How does a small protein grip a surface where oily side chains lie among charged ones? This helical site on an Hpt domain protein from Rhodobacterales mixes a tryptophan, a tyrosine and several alanines with arginines and acidic residues. A binder has to cover the nonpolar parts without leaving polar groups cut off from both water and partners.

The target sequence: MNRTFPIESALIAALDAGDFVRRHGNSLSELLHMIAGDCGLDLYCEAERLLDGLSPDPVGVGRAVREMRDLLADADAPADRYAAALRWHGARLTDLASRLPA

The starting design, a 90-residue minibinder: SELEKIAEEIVEEIKGLSKGEIQLILIEALVDVLEEFGVKAVPEFIEAMVEAASEDEELQSFVKDELKDLEEDIEEIAESQGLDLEELNN

Co-folded model of the target and the binder:
């Protein structure tokens, strides 16, 4: 539960992105790799590096989240058995992106 | 049970796959369980998966941990698939 705060929603969103990557990074990185090969994996690794810290920069995080979102949004599932994961990761990244500065 | 048979089939499918591939398959399996058996079946499905993986302690631990993490996100997962959790409580 958030206590009453000044408007710091971008920092909260960056921390949420970090939590998502820590908990689901194996599946996210695999999906990006299947879709875009080494380029997808490189993007994931840059995102992970930006999120690895006590005070992630919401602008940098927003850029990384939006790049991952865009790759997933343009993709067909690599196989039927990965389609649910594609939809879920896409929805999570879209939600995170909407809360991060452009 | 039918969940036990499903879990045995999934464990056979995921043998030898990477952790990332396994996680992707577990998400699909969880969605299938939600659609067919409802949200109340999820704890039973997780137990069935753990039992089906009992011969490989490392795989068993990984599957259990991942399914528990996904269970924490079950409402978001269902929403992302267009599933209505109230209908899934049948």
């Amino acid at each position: 539960m958030n206590r009453t705060f000044p408007i710091e929603s971008a920092l909260i969103a960056a921390l949420d992105a970090g939590d998502f990557v820590r908990r689901h990074g194996n599946s996210l990185s695999e999906l990006l790799h299947m879709i875009a090969g080494d380029c997808g994996l490189d993007l994931y690794c840059e995102a992970e590096r930006l999120l690895d810290g006590l005070s992630p920069d919401p602008v940098g995080v927003g850029r990384a989240v939006r790049e991952m979102r865009d790759l997933l949004a343009d993709a067909d599932a690599p196989a039927d058995r990965y389609a649910a994961a594609l939809r879920w990761h896409g929805a999570r990244l879209t939600d995170l992106a909407s809360r991060l500065p452009a | 049970s039918e969940l036990e048979k499903i879990a045995e089939e999934i464990v056979e499918e995921i043998k030898g796959l990477s952790k990332g591939e396994i996680q992707l398959i577990l998400i699909e399996a969880l969605v299938d369980v939600l659609e067919e058996f409802g949200v109340k079946a999820v704890p039973e499905f997780i137990e069935a998966m753990v039992e089906a993986a009992s011969e490989d302690e490392e795989l068993q631990s990984f599957v259990k941990d991942e399914l528990k993490d996904l269970e924490e996100d079950i409402e978001e997962i269902a929403e992302s698939q267009g599933l209505d959790l109230e209908e899934l409580n049948n």

The binder meets the site mainly through its helices 2 and 4, and each round edits the best design so far. All structures and binding effects here are computed, not measured, and may be mistaken.

## Round 1: Early in helix 2

Does E21K + L24A outperform the starting design? Yes, it is predicted to bind better, and both edits are kept. Binder E21 sits close to the target's E30, acid against acid, whereas lysine rests against target E30 and Y82. Binder L24 reaches target S27, E30, L31, M34, Y82 and A85, while alanine touches only Y82. Binder S18 also gains a hydrogen bond to E30. Relief of repulsion, crowding or both may explain the gain.

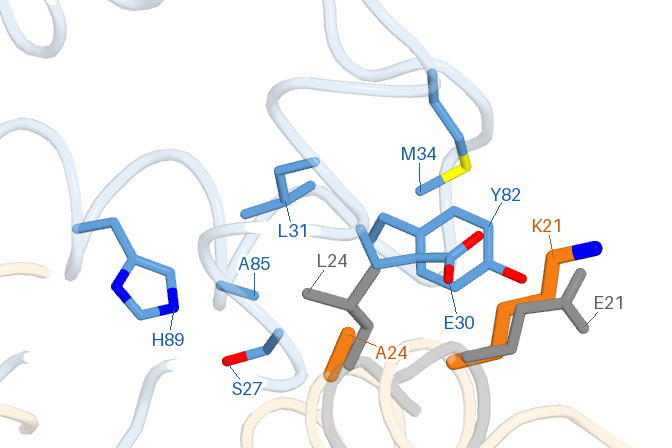
L24A and E21K near target E30, M34 and Y82, with old side chains gray, new ones orange and target residues blue. The close-ups each come from a single predicted structure, whose polar contacts are dashed; some don't hold up in repeat predictions, and the text doesn't count them.

## Round 2: Positions 20, 27 and 73

Assume G20S + I27F + D73N goes in. Is binding predicted to drop? Yes, steeply, and no reliable bound arrangement emerges. Beforehand, binder G20 grazes the target, I27 lies against target A84, A85 and W88, and binder D73 pairs with target R23. Added bulk or lost charge could be responsible.

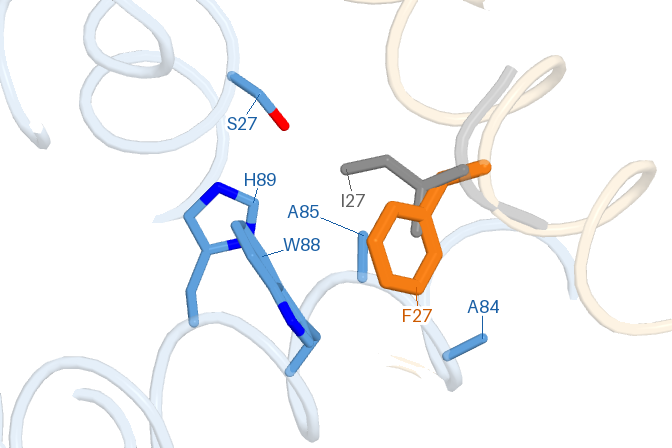
I27F beside target A84, A85 and W88.

## Round 3: Positions 27, 74 and 80

With I27V + I74K + S80A, would the binder hold on more firmly? Yes, it is predicted to, and all three edits carry forward. The contacts do not show why: V27 still meets target A84, A85 and W88, binder A80 still meets W88, and position 74 has no lasting contact either way. Alanine's preference for helices may help.

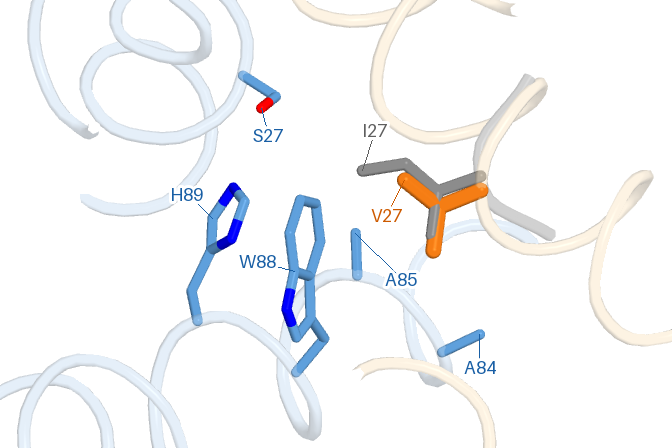
I27V beside target A84, A85 and W88.

## Round 4: A glycine and an isoleucine

Is G20H + I77L neutral for binding? No, it is predicted to be very harmful. Leucine keeps isoleucine's contact with target W88. Histidine presses on target N26 and E30, which glycine only brushes, and binder K19 and S18 lose their contacts with those residues. That suggests crowding at position 20.

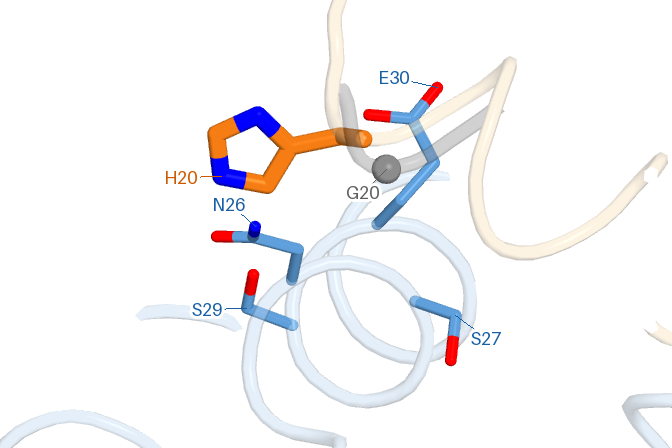
G20H near target N26, S27 and E30.

## Round 5: Tyrosine and arginine

Is it fair to say K21Y + I77R beats the best design so far? No, its predicted binding is far worse, with no convincing placement on the target. Tyrosine removes the positive charge beside target E30, and arginine puts a charge where isoleucine covers target W88. Either could be costly.

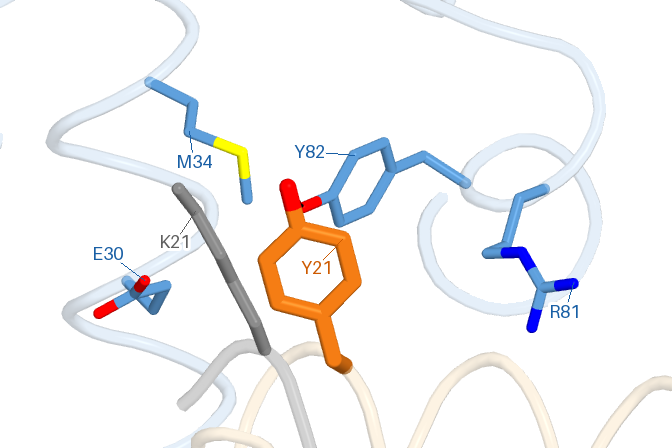
K21Y near target E30, M34 and Y82.

## Round 6: Aspartate and proline

Suppose the binder carries Q23D + L70P. Does predicted binding fall? Yes, sharply, and the complex cannot be modelled with confidence. Binder Q23 hydrogen-bonds to the target backbone at R23, N26 and S27, which the shorter aspartate may not reach. Proline replaces a leucine touching target W88 and probably disrupts helix 4.

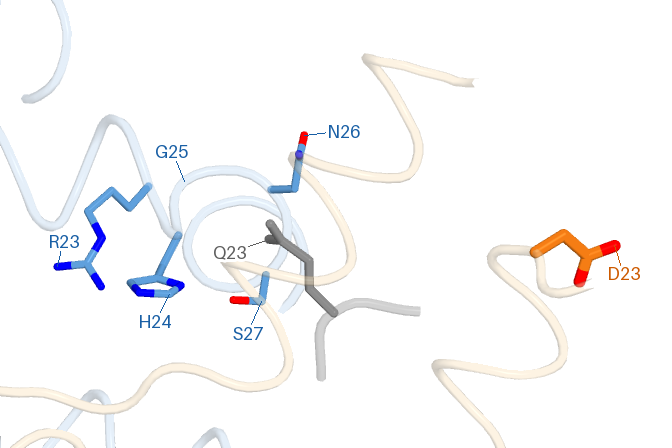
Q23D, overlaid on the earlier design's pose, near target R23, N26 and S27.

## Round 7: Along helix 4

Would E66H + Q81N give a firmer hold? Yes, the predicted hold is firmer, and both edits stay. Binder E66 hydrogen-bonds to target H24, while histidine packs against it. Like glutamine, N81 hydrogen-bonds to target R87 and the backbone of A84. Making those bonds with a shorter, less flexible side chain may help, though neither edit is tested alone.

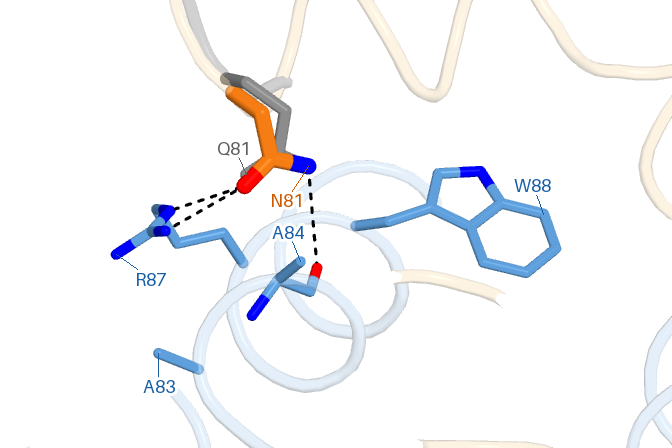
Q81N beside target A84 and R87.

## Round 8: Three larger side chains

Does K21Y + A24Q + L70Y leave binding unchanged? No, the predicted loss is large. Y21 trades target E30 for M34, binder Q24 extends to target L31 and A85, and binder Y70 adds target H24. Meanwhile, binder S18 loses its hydrogen bond to E30. The extra bulk may shift the binder off its existing contacts.

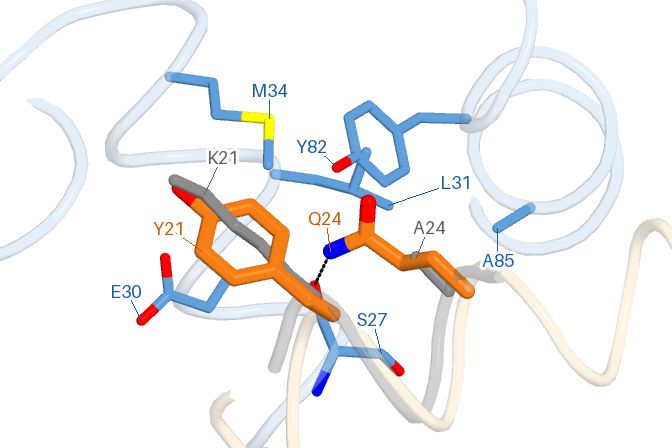
A24Q and K21Y among target E30, L31, M34 and Y82.

## Round 9: Positions 19 and 43

Does K19R + P43S outperform the best design so far? No, predicted binding is on par, and the edits are not kept. Arginine touches target N26 as lysine does, with the same charge. Position 43, in helix 3, makes no consistent target contact before or after.

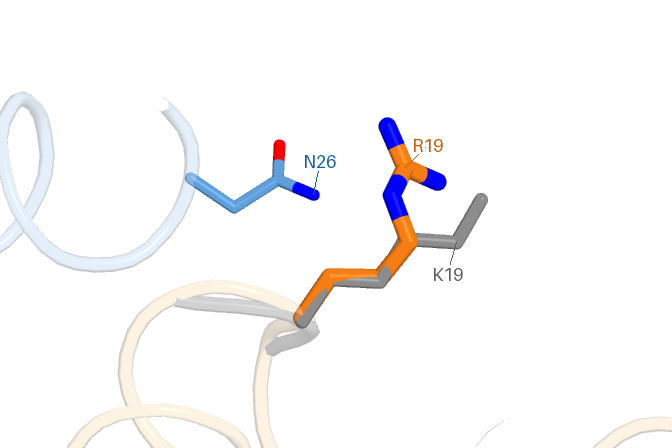
K19R beside target N26.

## Round 10: Two tryptophans

Assume E72W + A80W is introduced. Is binding expected to weaken? Yes, it is. W72 still touches target R23 but gives up glutamate's salt bridge. Binder W80 reaches beyond target W88 to A91, while binder N81 loses its packing against target R87. The added surface apparently does not repay those losses.

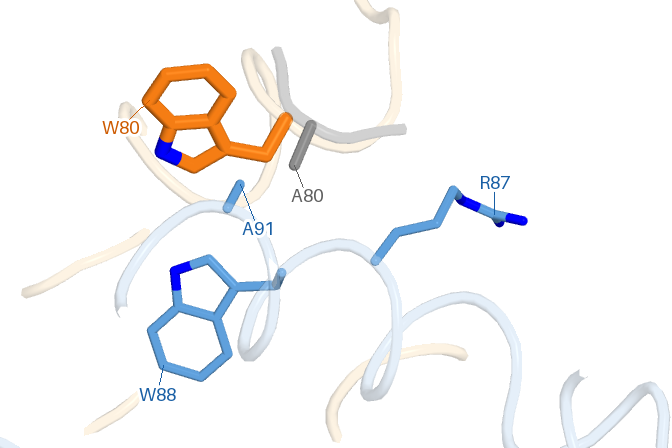
A80W near target R87, W88 and A91.

## Round 11: A loop and helix 4

Would S18R + F62S + D69H tighten the grip? No, the modelled grip is about the same, so the edits are dropped. In the loop, R18 turns a hydrogen bond with target E30 into a salt bridge, while binder H69 loses aspartate's salt bridge to target R23. These may cancel, and binder F62 has little contact to lose.

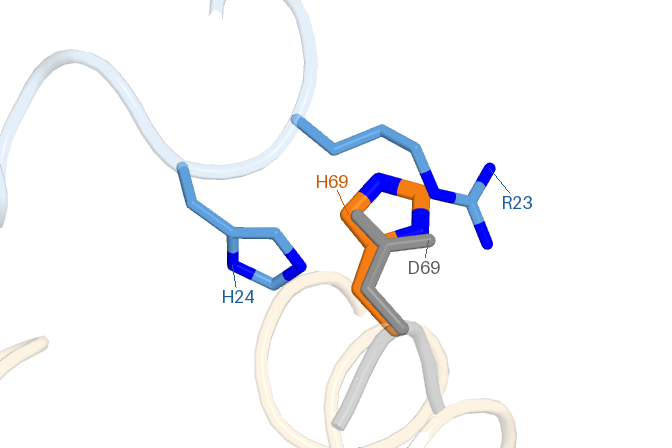
D69H near target R23 and H24.

## Round 12: Leucine and threonine

Is K19L + I77T a neutral change? No, it is predicted to weaken binding greatly. Leucine preserves the contact with target N26, but threonine no longer holds target W88, and binder D73 and A80 lose that ring too. The tryptophan seems to need a larger nonpolar partner at position 77.

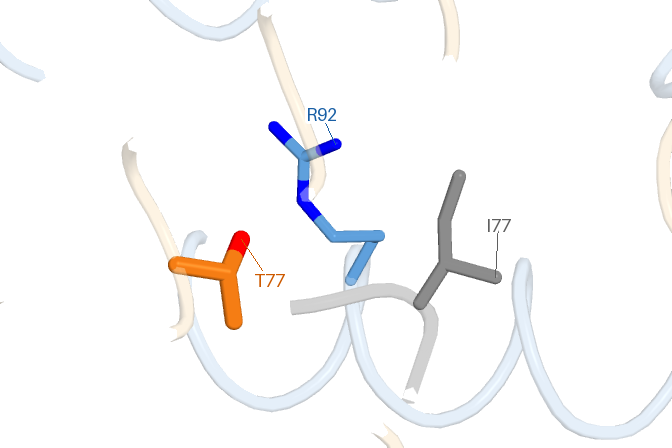
I77T near target R92, with the old binder overlaid on the new pose.

## Round 13: Two aspartates

Is D69N + D73E a step up from the best design so far? No, predicted binding is level, and neither edit stays. N69 swaps a salt bridge to target R23 for a backbone hydrogen bond. Binder E73 picks up a salt bridge to R23 and a hydrogen bond to target H24, so the charge pairing appears simply to move.

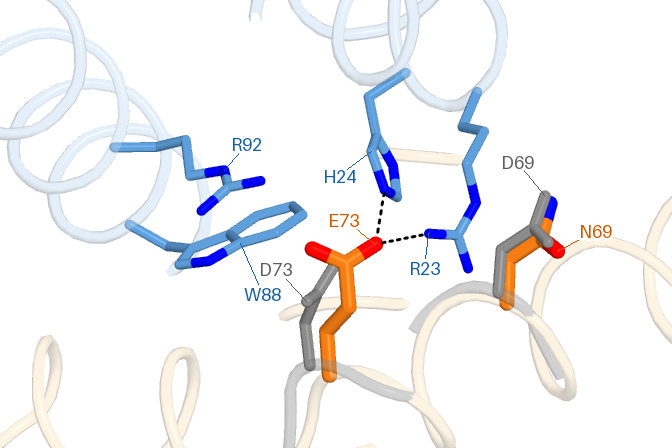
D73E and D69N near target R23, H24 and W88.

## Round 14: Isoleucine and histidine

Suppose K19I + N81H is made. Does computed binding decline? Yes, it declines. Isoleucine still touches target N26. Histidine keeps the bond to the backbone of target A84 but loses the one to R87, and binder H66 leaves target H24. New polar contacts from binder D69 and D73 apparently do not compensate.

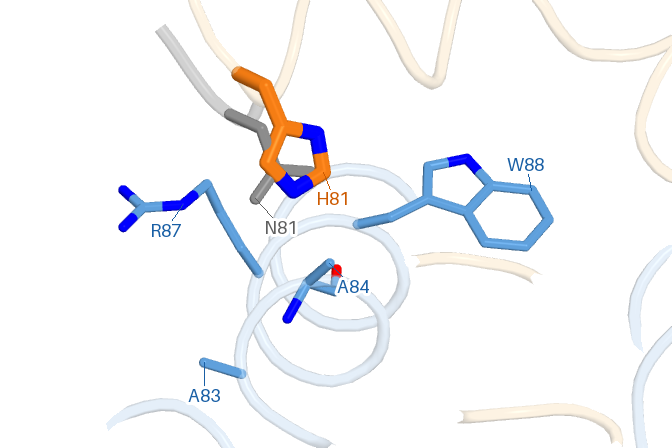
N81H beside target A84 and R87.

## Round 15: Positions 23 and 80

Would Q23T + A80Y hold the target more firmly? No, far less firmly, according to the prediction. Threonine keeps a backbone bond to target S27 but loses glutamine's packing against N26 and S27. Tyrosine reaches target A91, as tryptophan does in round 10. Lost packing at 23, bulk at 80 or both may be to blame.

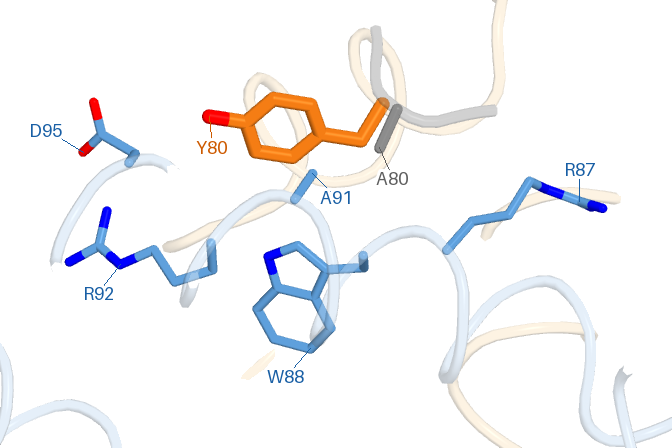
A80Y near target W88 and A91.

## Round 16: Asparagine and valine

Is G20N + N81V neutral? No, predicted binding suffers badly. Valine still touches target A84 and R87, but its side chain cannot hydrogen-bond. Binder N20 engages target N26 and E30 while binder K19 and S18 lose them, echoing the apparent crowding in round 4.

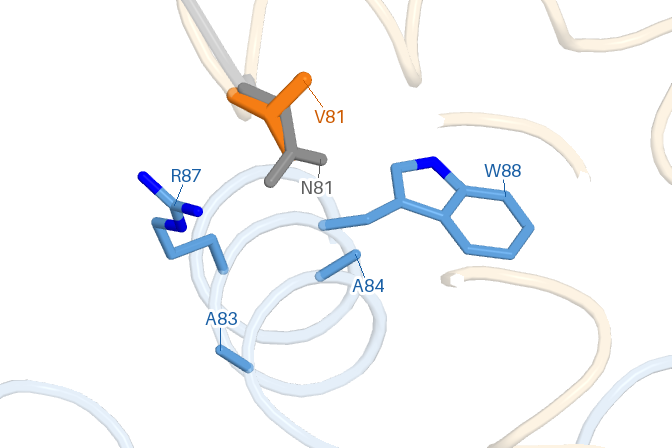
N81V beside target A84 and R87.

## Round 17: Two aromatic rings

Assume Q23Y + E76W is introduced. Is binding predicted to drop? Yes, a long way. Tyrosine hydrogen-bonds to target H24 but gives up N26 and the bond to the S27 backbone. Tryptophan lies against target A91, R92 and D95, losing glutamate's salt bridge to R92. The rings seem poor substitutes for these polar contacts.

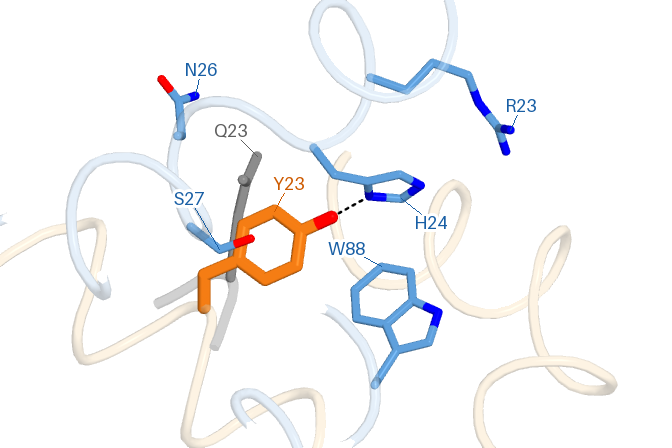
Q23Y near target H24, N26 and S27.

## Round 18: Positions 70 and 81

Say the binder takes L70F + N81L. Does predicted binding fall? Yes, severely. Phenylalanine keeps target W88 and adds H24, which binder H66 loses. Like valine, L81 touches target A84 and R87 without asparagine's hydrogen bonds, a likely part of the cost.

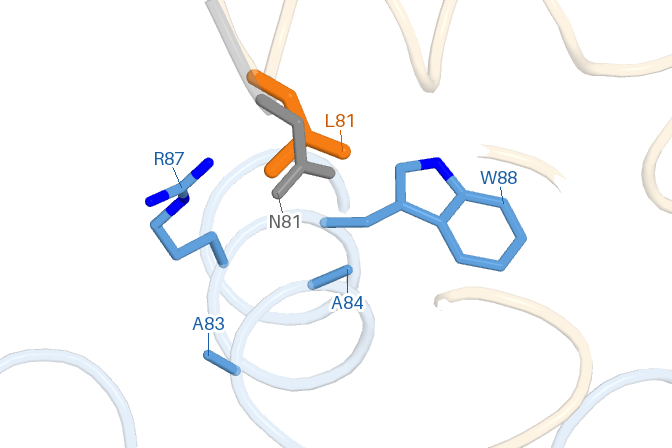
N81L beside target A84 and R87.

## Round 19: Rearranging charges

Would A24E + E76L + A80R make for a firmer hold? No, the predicted hold is far weaker, with no dependable bound structure. Judging by the old contacts, the edits put an acid against target Y82, remove the salt bridge to target R92, and add a positive charge near target W88 and its neighboring arginines. Any of these could hurt.

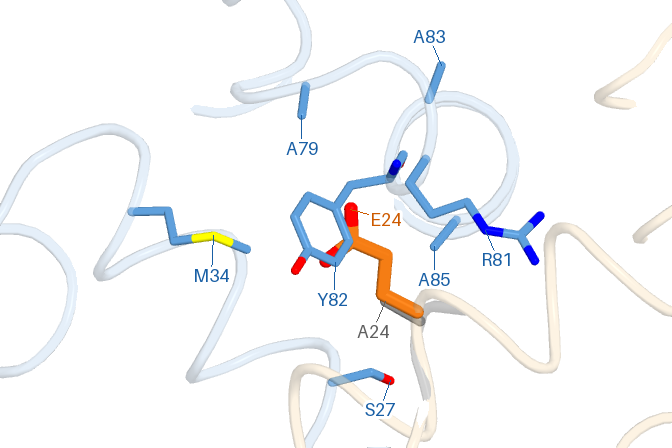
A24E, overlaid on the earlier design's pose, near target M34, Y82 and A85.

## What this target wants

The best design overall comes from round 7 and carries E21K + L24A + I27V + E66H + I74K + S80A + Q81N. It is predicted to bind far better than the start, with a confidently modelled interface.

Its sequence: SELEKIAEEIVEEIKGLSKGKIQAILVEALVDVLEEFGVKAVPEFIEAMVEAASEDEELQSFVKDHLKDLEEDKEEIAEANGLDLEELNN

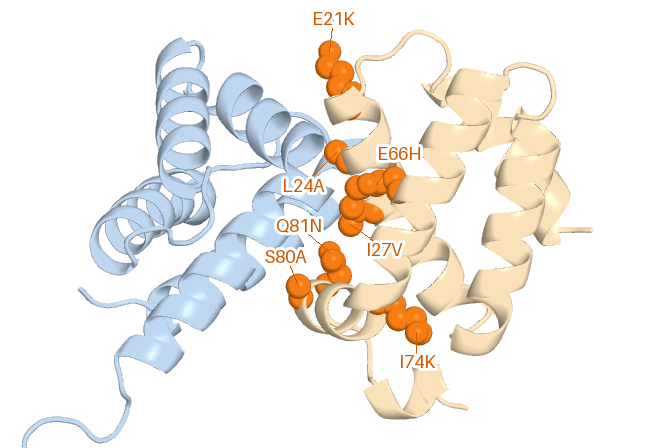
The final complex, with the target pale blue, the binder pale orange and side chains that differ from the start as orange spheres.

Because edits always come in groups, preferences at single positions are inferences. On binder helix 2, the predictions favor compact residues: G20 near target N26 and E30, alanine at 24 against target Y82, and valine at 27 against target A84, A85 and W88. They also favor lysine at 21 beside target E30, and glutamine at 23 along the target backbone. Binder E13 and E28 pair with target R81, though neither is ever varied.

On helix 4, the predictions favor nonpolar L70, I77 and a small A80 around target W88, with histidine at 66 against target H24. Position 81 does best with asparagine, which hydrogen-bonds to target R87 and the A84 backbone. Acids at 72 and at 69 or 73 suit target R23, and an acid at 76 suits target R92.

The predictions argue against enlarging binder positions 20, 24 or 80, putting an acid at 21 or proline at 70, making 77 polar or making 81 nonpolar. Across the site, they favor a close fit and paired polar groups over added bulk.